# Binder replacements against a Stentor HMG box protein

The target is an HMG box domain-containing protein from Stentor coeruleus.

Target sequence: MKAPKKPLSAFMIFSIEKRQDVAQEHPEFRANDILKTIALMWKNMSDDEKHVYNQLQKEGRQAYEQEIAVYNQKNMNANIRATNNQRGNDDDSDDYDAC

Starting minibinder: PFEFLIYLLNNDLNDDDIEELAKMMEELGEQFFDEKDKLEELAKKEGDEEAKKALKELEEEFDEYFEAFGKIFDKIEKN

Predicted starting complex, target first:
């Protein structure tokens, strides 16, 4: 299980979504052109429109807090298990592709 | 701010760096367009050649910031 990533900010969530959209609509844009467009969009967005992304950020933080708690517990358990079988691969997960 | 962007381009990205990048990009984006709006008003009202020159310099400086942001976003999305 991989370490969970920290939640993205509202602006970052918006930027990642819009990078794809802007790039598809303007394949001639350079990276700086795409991000200038995104920055202008964000600046001109109303508080209500930004609220959608603020809510996504809040939900991401709540999910992260749950995931990091689970990860910390499993990381301790996985560390114990990993010391037993990370050096050996004779009969572990790489033989059983269904795991 | 440019030194931080160069650092991110040359190093592995951790979650704290990504959070700081987001705050910087949001702030620089607002700053850029606020300053651009002010300079455009000055250039229109007065026909001020100094305002037009400052506007061009602002655009060139911030082009480099946005290009670096784009490259860093590419790194984030590949991971």
């Amino acid at each position: 299980m991989k370490a969970p990533k920290k939640p993205l900010s509202a602006f970052m969530i918006f930027s990642i979504e819009k990078r794809q959209d802007v790039a598809q609509e303007h394949p001639e844009f350079r990276a700086n052109d795409i991000l200038k467009t995104i920055a202008l969009m964000w600046k001109n967005m109303s508080d209500d429109e930004k609220h959608v992304y603020n809510q996504l950020q809040k939900e991401g933080r709540q999910a992260y807090e749950q995931e990091i708690a689970v990860y910390n517990q499993k990381n301790m358990n996985a560390n114990i298990r990993a010391t037993n079988n990370q050096r050996g691969n004779d009969d572990d997960s790489d033989d059983y592709d269904a795991c | 701010p440019f030194e931080f962007l160069i650092y991110l381009l040359n190093n592995d990205l951790n979650d704290d760096d990504i959070e700081e990048l987001a705050k910087m990009m949001e702030e620089l984006g607002e700053q850029f367009f606020d300053e651009k709006d002010k300079l455009e008003e000055l250039a229109k009202k007065e026909g001020d050649e100094e305002a037009k020159k400052a506007l061009k310099e602002l655009e060139e400086e911030f082009d480099e910031y946005f290009e670096a942001f784009g490259k860093i976003f590419d790194k984030i999305e590949k991971n």

All structures and binding outcomes here come from computation, not measurement.

## Contacts along binder helices 2 and 3

Step 1 makes E26V+F66H in the starting design, which serves as the template, the best design so far. Binder Glu26 packs against target Phe11 and Trp42, hydrogen-bonding to the latter, while binder Phe66 rests on target Asn32, Leu35, Lys36 and Ala39. The pair makes predicted binding much weaker. No reliable pose emerges. Losing the hydrogen bond or putting a smaller, polar ring on a largely nonpolar patch could each contribute.

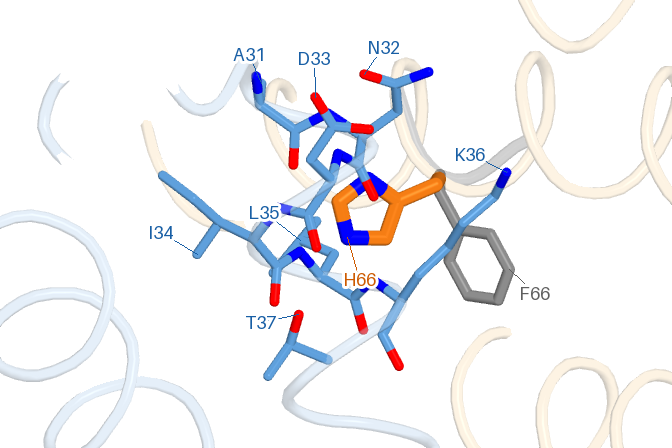
F66H laid onto the earlier pose near target Asn32, Leu35 and Lys36, with the old side chain gray, the new one orange and target residues blue. In every panel, a dashed line is a polar contact in that particular model; the text follows the consensus of the predictions, so the two can differ.

Step 2 tries M25L+F33M. Binder Met25 touches target Phe11 and Leu35, and binder Phe33 lies against target Ala39, Leu40 and Lys43. The computed effect on binding is strongly negative. The model cannot place this variant confidently. Both replacements are hydrophobic, so shape may matter at one or both sites.

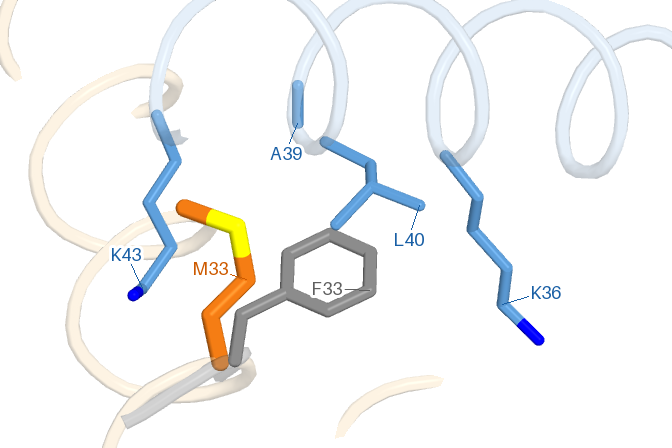
F33M laid onto the earlier pose beside target Lys36, Ala39, Leu40 and Lys43.

Step 3 is D15Q+E67P+E77L. Binder Asp15 contacts target Lys5 and Lys6, hydrogen-bonding to the Lys6 backbone. Binder Glu67 touches target Asn32, and binder Glu77 forms a salt bridge with target Arg19. With these replacements, the binder is predicted to fall far short of the template. Its pose is uncertain. Proline may distort helix 3, although the lost acids could also matter.

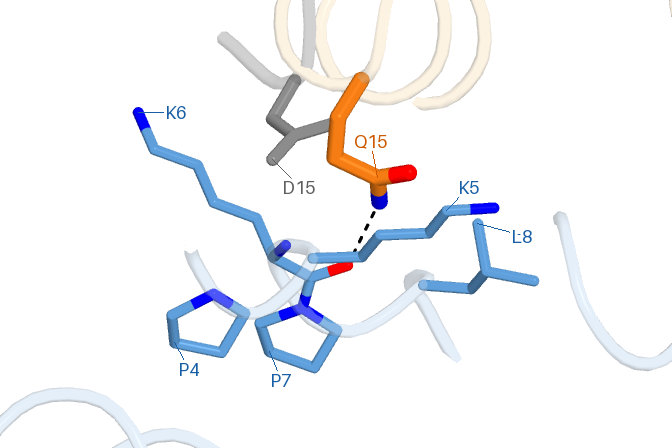
D15Q beside target Lys5, Lys6 and Pro7.

Step 4, D15F+E59A+F66L, revisits binder Asp15 and Phe66, with their contacts around target Lys6 and Leu35, and replaces binder Glu59, which pairs with target Lys36. The combination severely impairs modelled binding. There is no dependable pose to inspect, and the loss of the ring at 66 is only one possible cause.

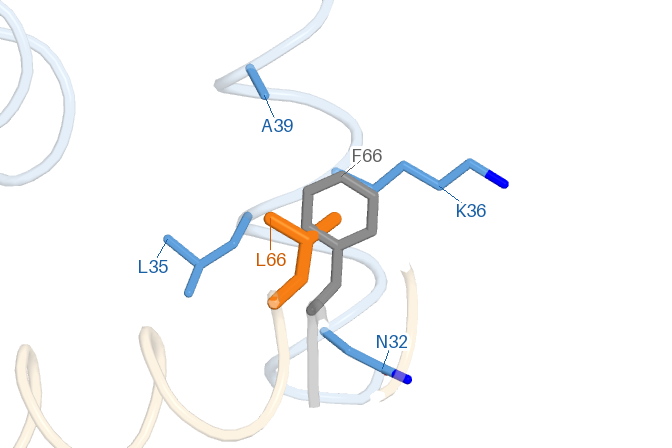
F66L among target Asn32, Leu35, Lys36 and Ala39.

## Around target Lys36, Lys43 and Met12

Step 5 is D63E, lengthening a binder acid that forms a salt bridge with target Lys36. Predicted binding moves downward. Glu63 keeps that bridge, adds another to target Arg30 and hydrogen-bonds to target Asn32. However, it also approaches the negative target Asp33, and binder Phe66 loses target Ala39. Repulsion and disturbed packing may outweigh the added contacts.

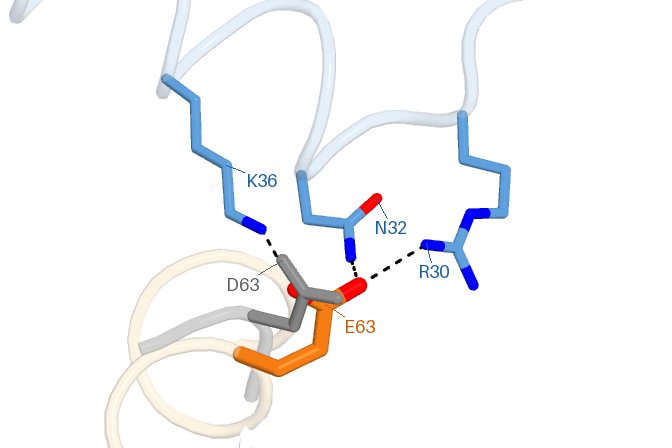
D63E with target Arg30, Asn32 and Lys36.

Step 6 tries D34L+N79K. Binder Asp34 pairs with target Lys43, while binder Asn79, in a loop, has no steady partner. The replacements make predicted binding weaker. No trustworthy pose results. Removing an acid and adding a base plausibly suits this lysine- and arginine-rich surface poorly.

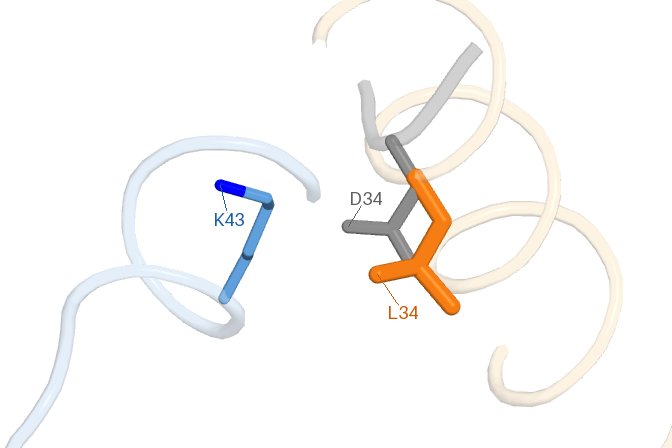
D34L next to target Lys43.

Step 7, L21F, replaces a binder leucine that only grazes target Met12. The computed effect on binding is positive, and this variant becomes the template. Phe21 also just brushes Met12, so the contacts do not explain the gain.

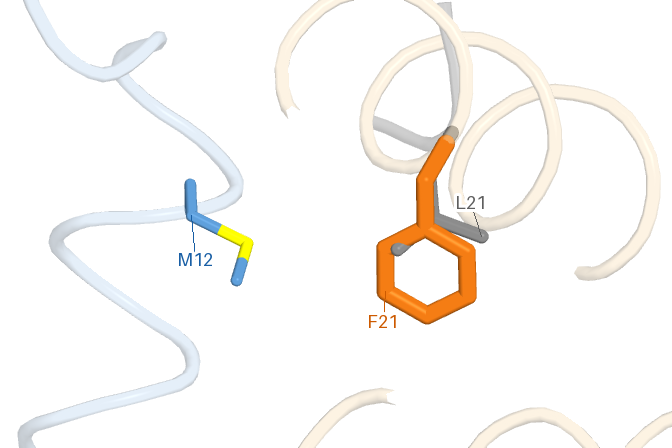
L21F near target Met12.

## The face around target Arg19 and the Lys6 loop

Step 8 is F66G+F73Y+E77I. Binder Phe66 covers the target's Leu35 patch, binder Phe73 contacts target Met12, Ser15, Ile16, Arg19 and Leu35, and binder Glu77 pairs with Arg19. The variant is predicted to underperform the template by a wide margin. Its placement is unresolved. Glycine removes a large packing surface and favors helices poorly, but its share of the loss cannot be separated.

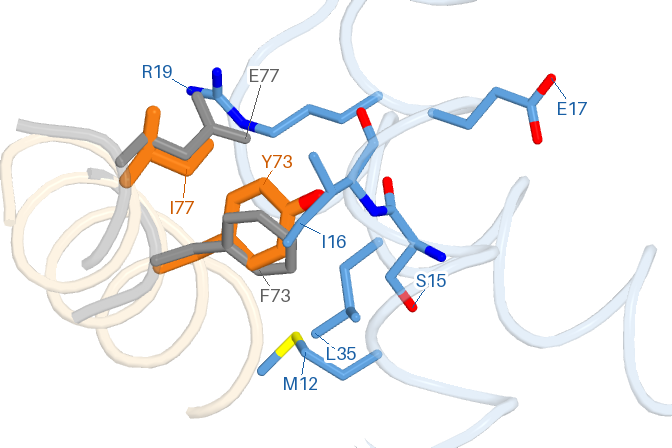
F73Y+E77I with target Met12, Ser15, Ile16, Arg19 and Leu35.

Step 9 tries F69I+D74W. Binder Phe69 lightly touches target Leu35, and binder Asp74 forms a salt bridge with target Arg19. Together the replacements impair modelled binding. Ile69 packs against Leu35, but Trp74 only skims Arg19, and binder Phe66 slips off target Ala39. The new packing apparently fails to offset these losses.

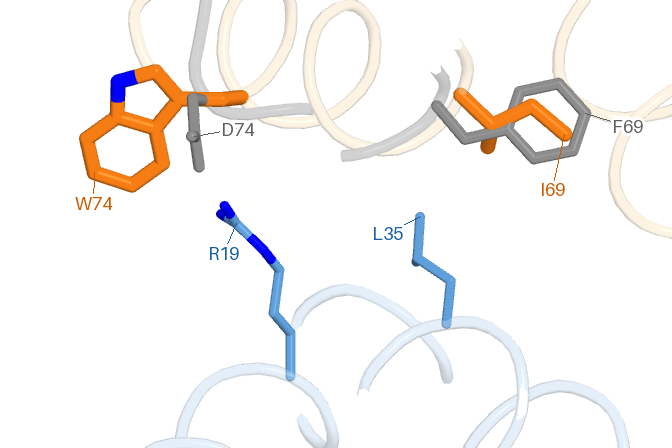
F69I+D74W beside target Arg19 and Leu35.

Step 10 is D15A+A22G+F73L. Binder Asp15 sits at target Lys5 and Lys6, binder Ala22 rests on target Met12, and binder Phe73 spans the patch from target Met12 to Leu35. Predicted binding moves upward, and all three replacements enter the template. Ala15 packs against target Lys6 and Tyr64, Gly22 grazes target Ser9 and Met12, and Leu73 retains target Met12, Ile16 and Arg19.

Elsewhere, binder Ile18 gains target Lys6 and Met12, and binder Phe32 gains target Lys36. Binder Asp16 loses its bridge to Lys6, and binder Asp63 a hydrogen bond to target Asn32. Smaller side chains may let the helices settle closer, though no single replacement can take the credit.

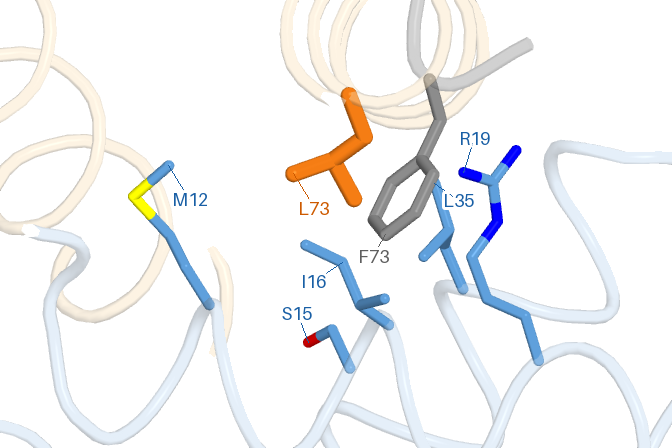
F73L among target Met12, Ser15, Ile16, Arg19 and Leu35.

## The patch from target Asn32 to Ala39

Step 11 tries M25Q+F66W+E67A. Binder Met25 now packs against target Phe11, binder Phe66 covers target Asn32, Leu35, Lys36 and Ala39, and binder Glu67 grazes Asn32. The set leaves predicted binding about the same, so the template stays. Trp66 keeps the ring's contacts, Ala67 still grazes Asn32, and Gln25 retains Phe11 while hydrogen-bonding to target Ser15.

Binder Phe69 and Ile76 gain packing on target Leu35 and Met12, respectively. However, target Lys36 loses its bridge to binder Asp63 and lies near the binder's own Lys36. Gains and losses may cancel.

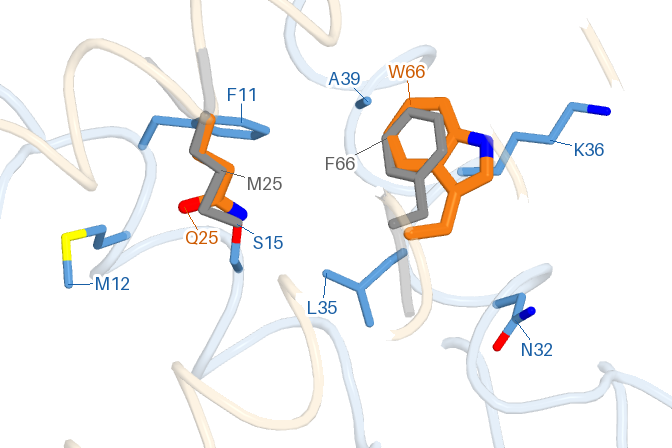
M25Q+F66W with target Phe11, Ser15, Asn32, Leu35, Lys36 and Ala39.

Step 12 is E59I+F66Y+D74S. Binder Glu59 and Asp74 pair with target Lys36 and Arg19, respectively, and binder Phe66 occupies the same patch. The computed effect on binding is roughly neutral, and nothing is carried forward. Tyr66 preserves the packing, Ile59 barely reaches Lys36, and binder Asp63 nears the like-charged target Asp33. Ser74 hydrogen-bonds to Arg19, which suggests that a polar partner can suffice there.

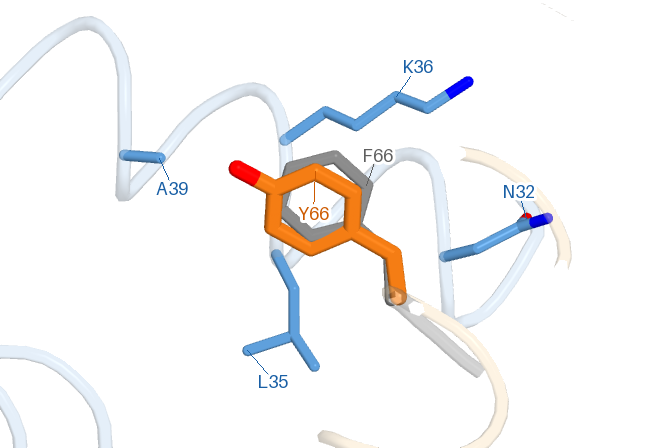
F66Y against target Asn32, Leu35, Lys36 and Ala39.

Step 13, D63S, replaces a binder acid that now bridges target Arg30 and Lys36 and has a backbone hydrogen bond with target Asn32. The variant is predicted to roughly match the template, which is retained. Ser63 hydrogen-bonds to Asn32 without either salt bridge. Alongside step 5, this suggests that a short side chain matters more here than charge.

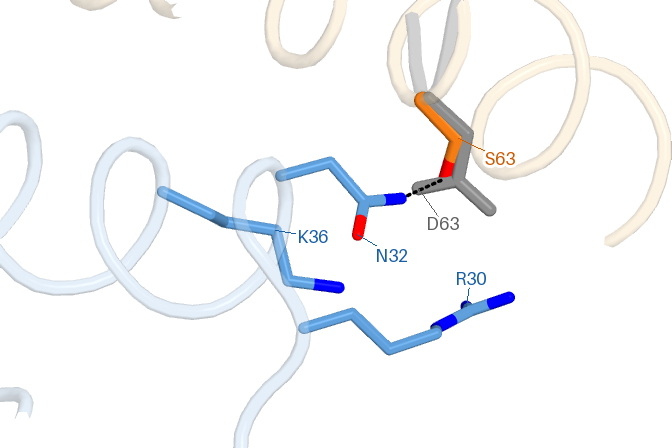
D63S with target Arg30, Asn32 and Lys36.

## Around target Tyr64, Lys43 and Arg19

Step 14, A15F, replaces the binder alanine lying against target Lys6 and Tyr64. The replacement impairs modelled binding. Phe15 keeps Lys6 but loses Tyr64, and binder Leu73 loses target Met12. The ring is probably too bulky here and shifts the binder.

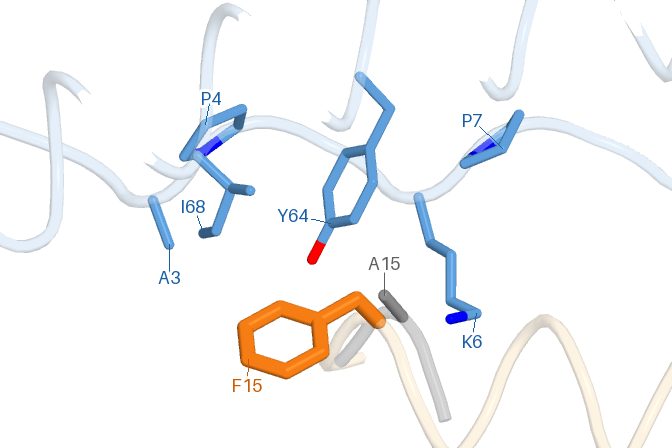
A15F near target Pro4, Lys6, Pro7 and Tyr64.

Step 15 tries E30D+F32Y. Binder Glu30 packs against target Lys43, and binder Phe32 against target Lys36. Predicted binding moves upward, and the pair joins the template. Asp30 forms a salt bridge with Lys43, while Tyr32 stays on Lys36. The shorter acid may position its charge better, though neither replacement is tested alone.

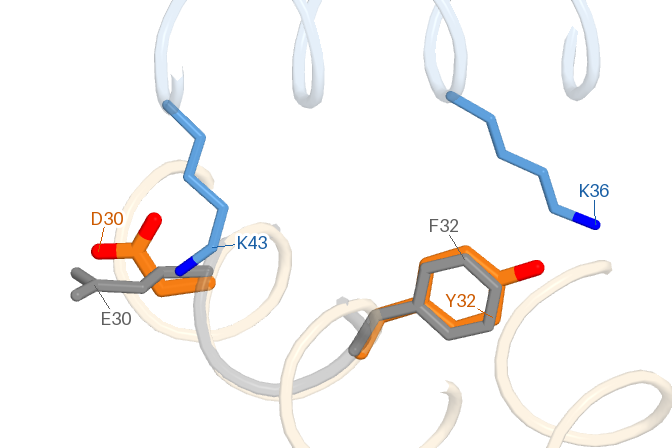
E30D+F32Y beside target Lys36 and Lys43.

Step 16 is E67N+G70S. Binder Glu67 brushes target Asn32, and binder Gly70 has a backbone hydrogen bond with target Arg19. The pair makes predicted binding little different and is not kept. Asn67 remains peripheral. Ser70 adds a side-chain hydrogen bond to Arg19 and packs against target Leu35, perhaps offset by binder Asp63 losing its backbone bond with Asn32.

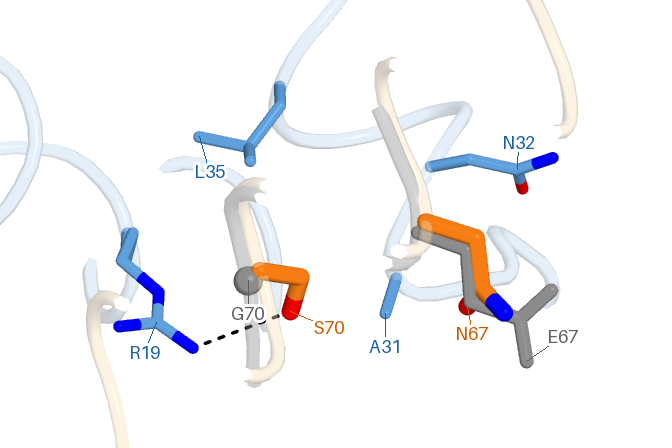
E67N+G70S with target Arg19, Ala31, Asn32 and Leu35.

## What the predictions favor

The best design comes from step 15 and carries D15A+L21F+A22G+E30D+F32Y+F73L. It has a confidently modelled interface and is predicted to bind far better than the start.

Final sequence: PFEFLIYLLNNDLNADDIEEFGKMMEELGDQYFDEKDKLEELAKKEGDEEAKKALKELEEEFDEYFEAFGKILDKIEKN

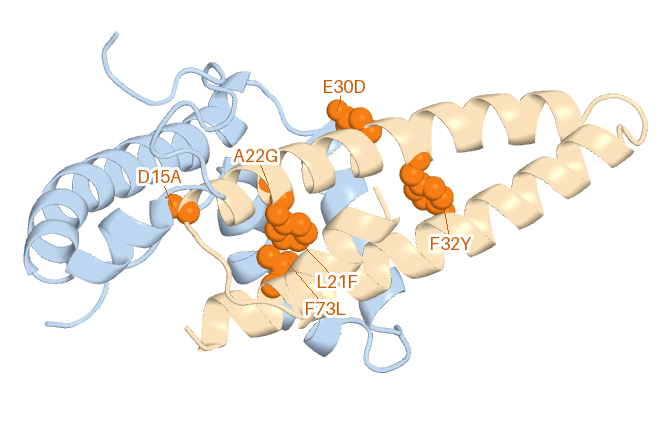
The final complex, with the target pale blue, the binder pale orange and side chains that differ from the start as orange spheres.

The predictions favor hydrophobic packing flanked by acids facing the target's basic residues. Binder position 66 appears to need a large aromatic over target Leu35 and Ala39: Phe, Trp and Tyr all hold that patch. Binder Phe33 covers target Ala39 and Leu40, while binder Ile18, Phe21 and Leu73 gather on target Met12. Binder Met25 and Glu26 meet target Phe11, with Glu26 also hydrogen-bonding to target Trp42. Small residues suit binder position 15 and, less certainly, 22.

Binder acids at 30 and 34 face target Lys43, those at 59 and 63 face target Lys36, and those at 74 and 77 face target Arg19. Serine appears tolerable at 63 and 74.

The predictions discourage Phe at binder position 15 and Glu at 63. On the evidence of combined replacements only, they also argue against shrinking the ring at 66, placing proline within helix 3, and exchanging the acids at 34, 74 or 77 for hydrophobic residues.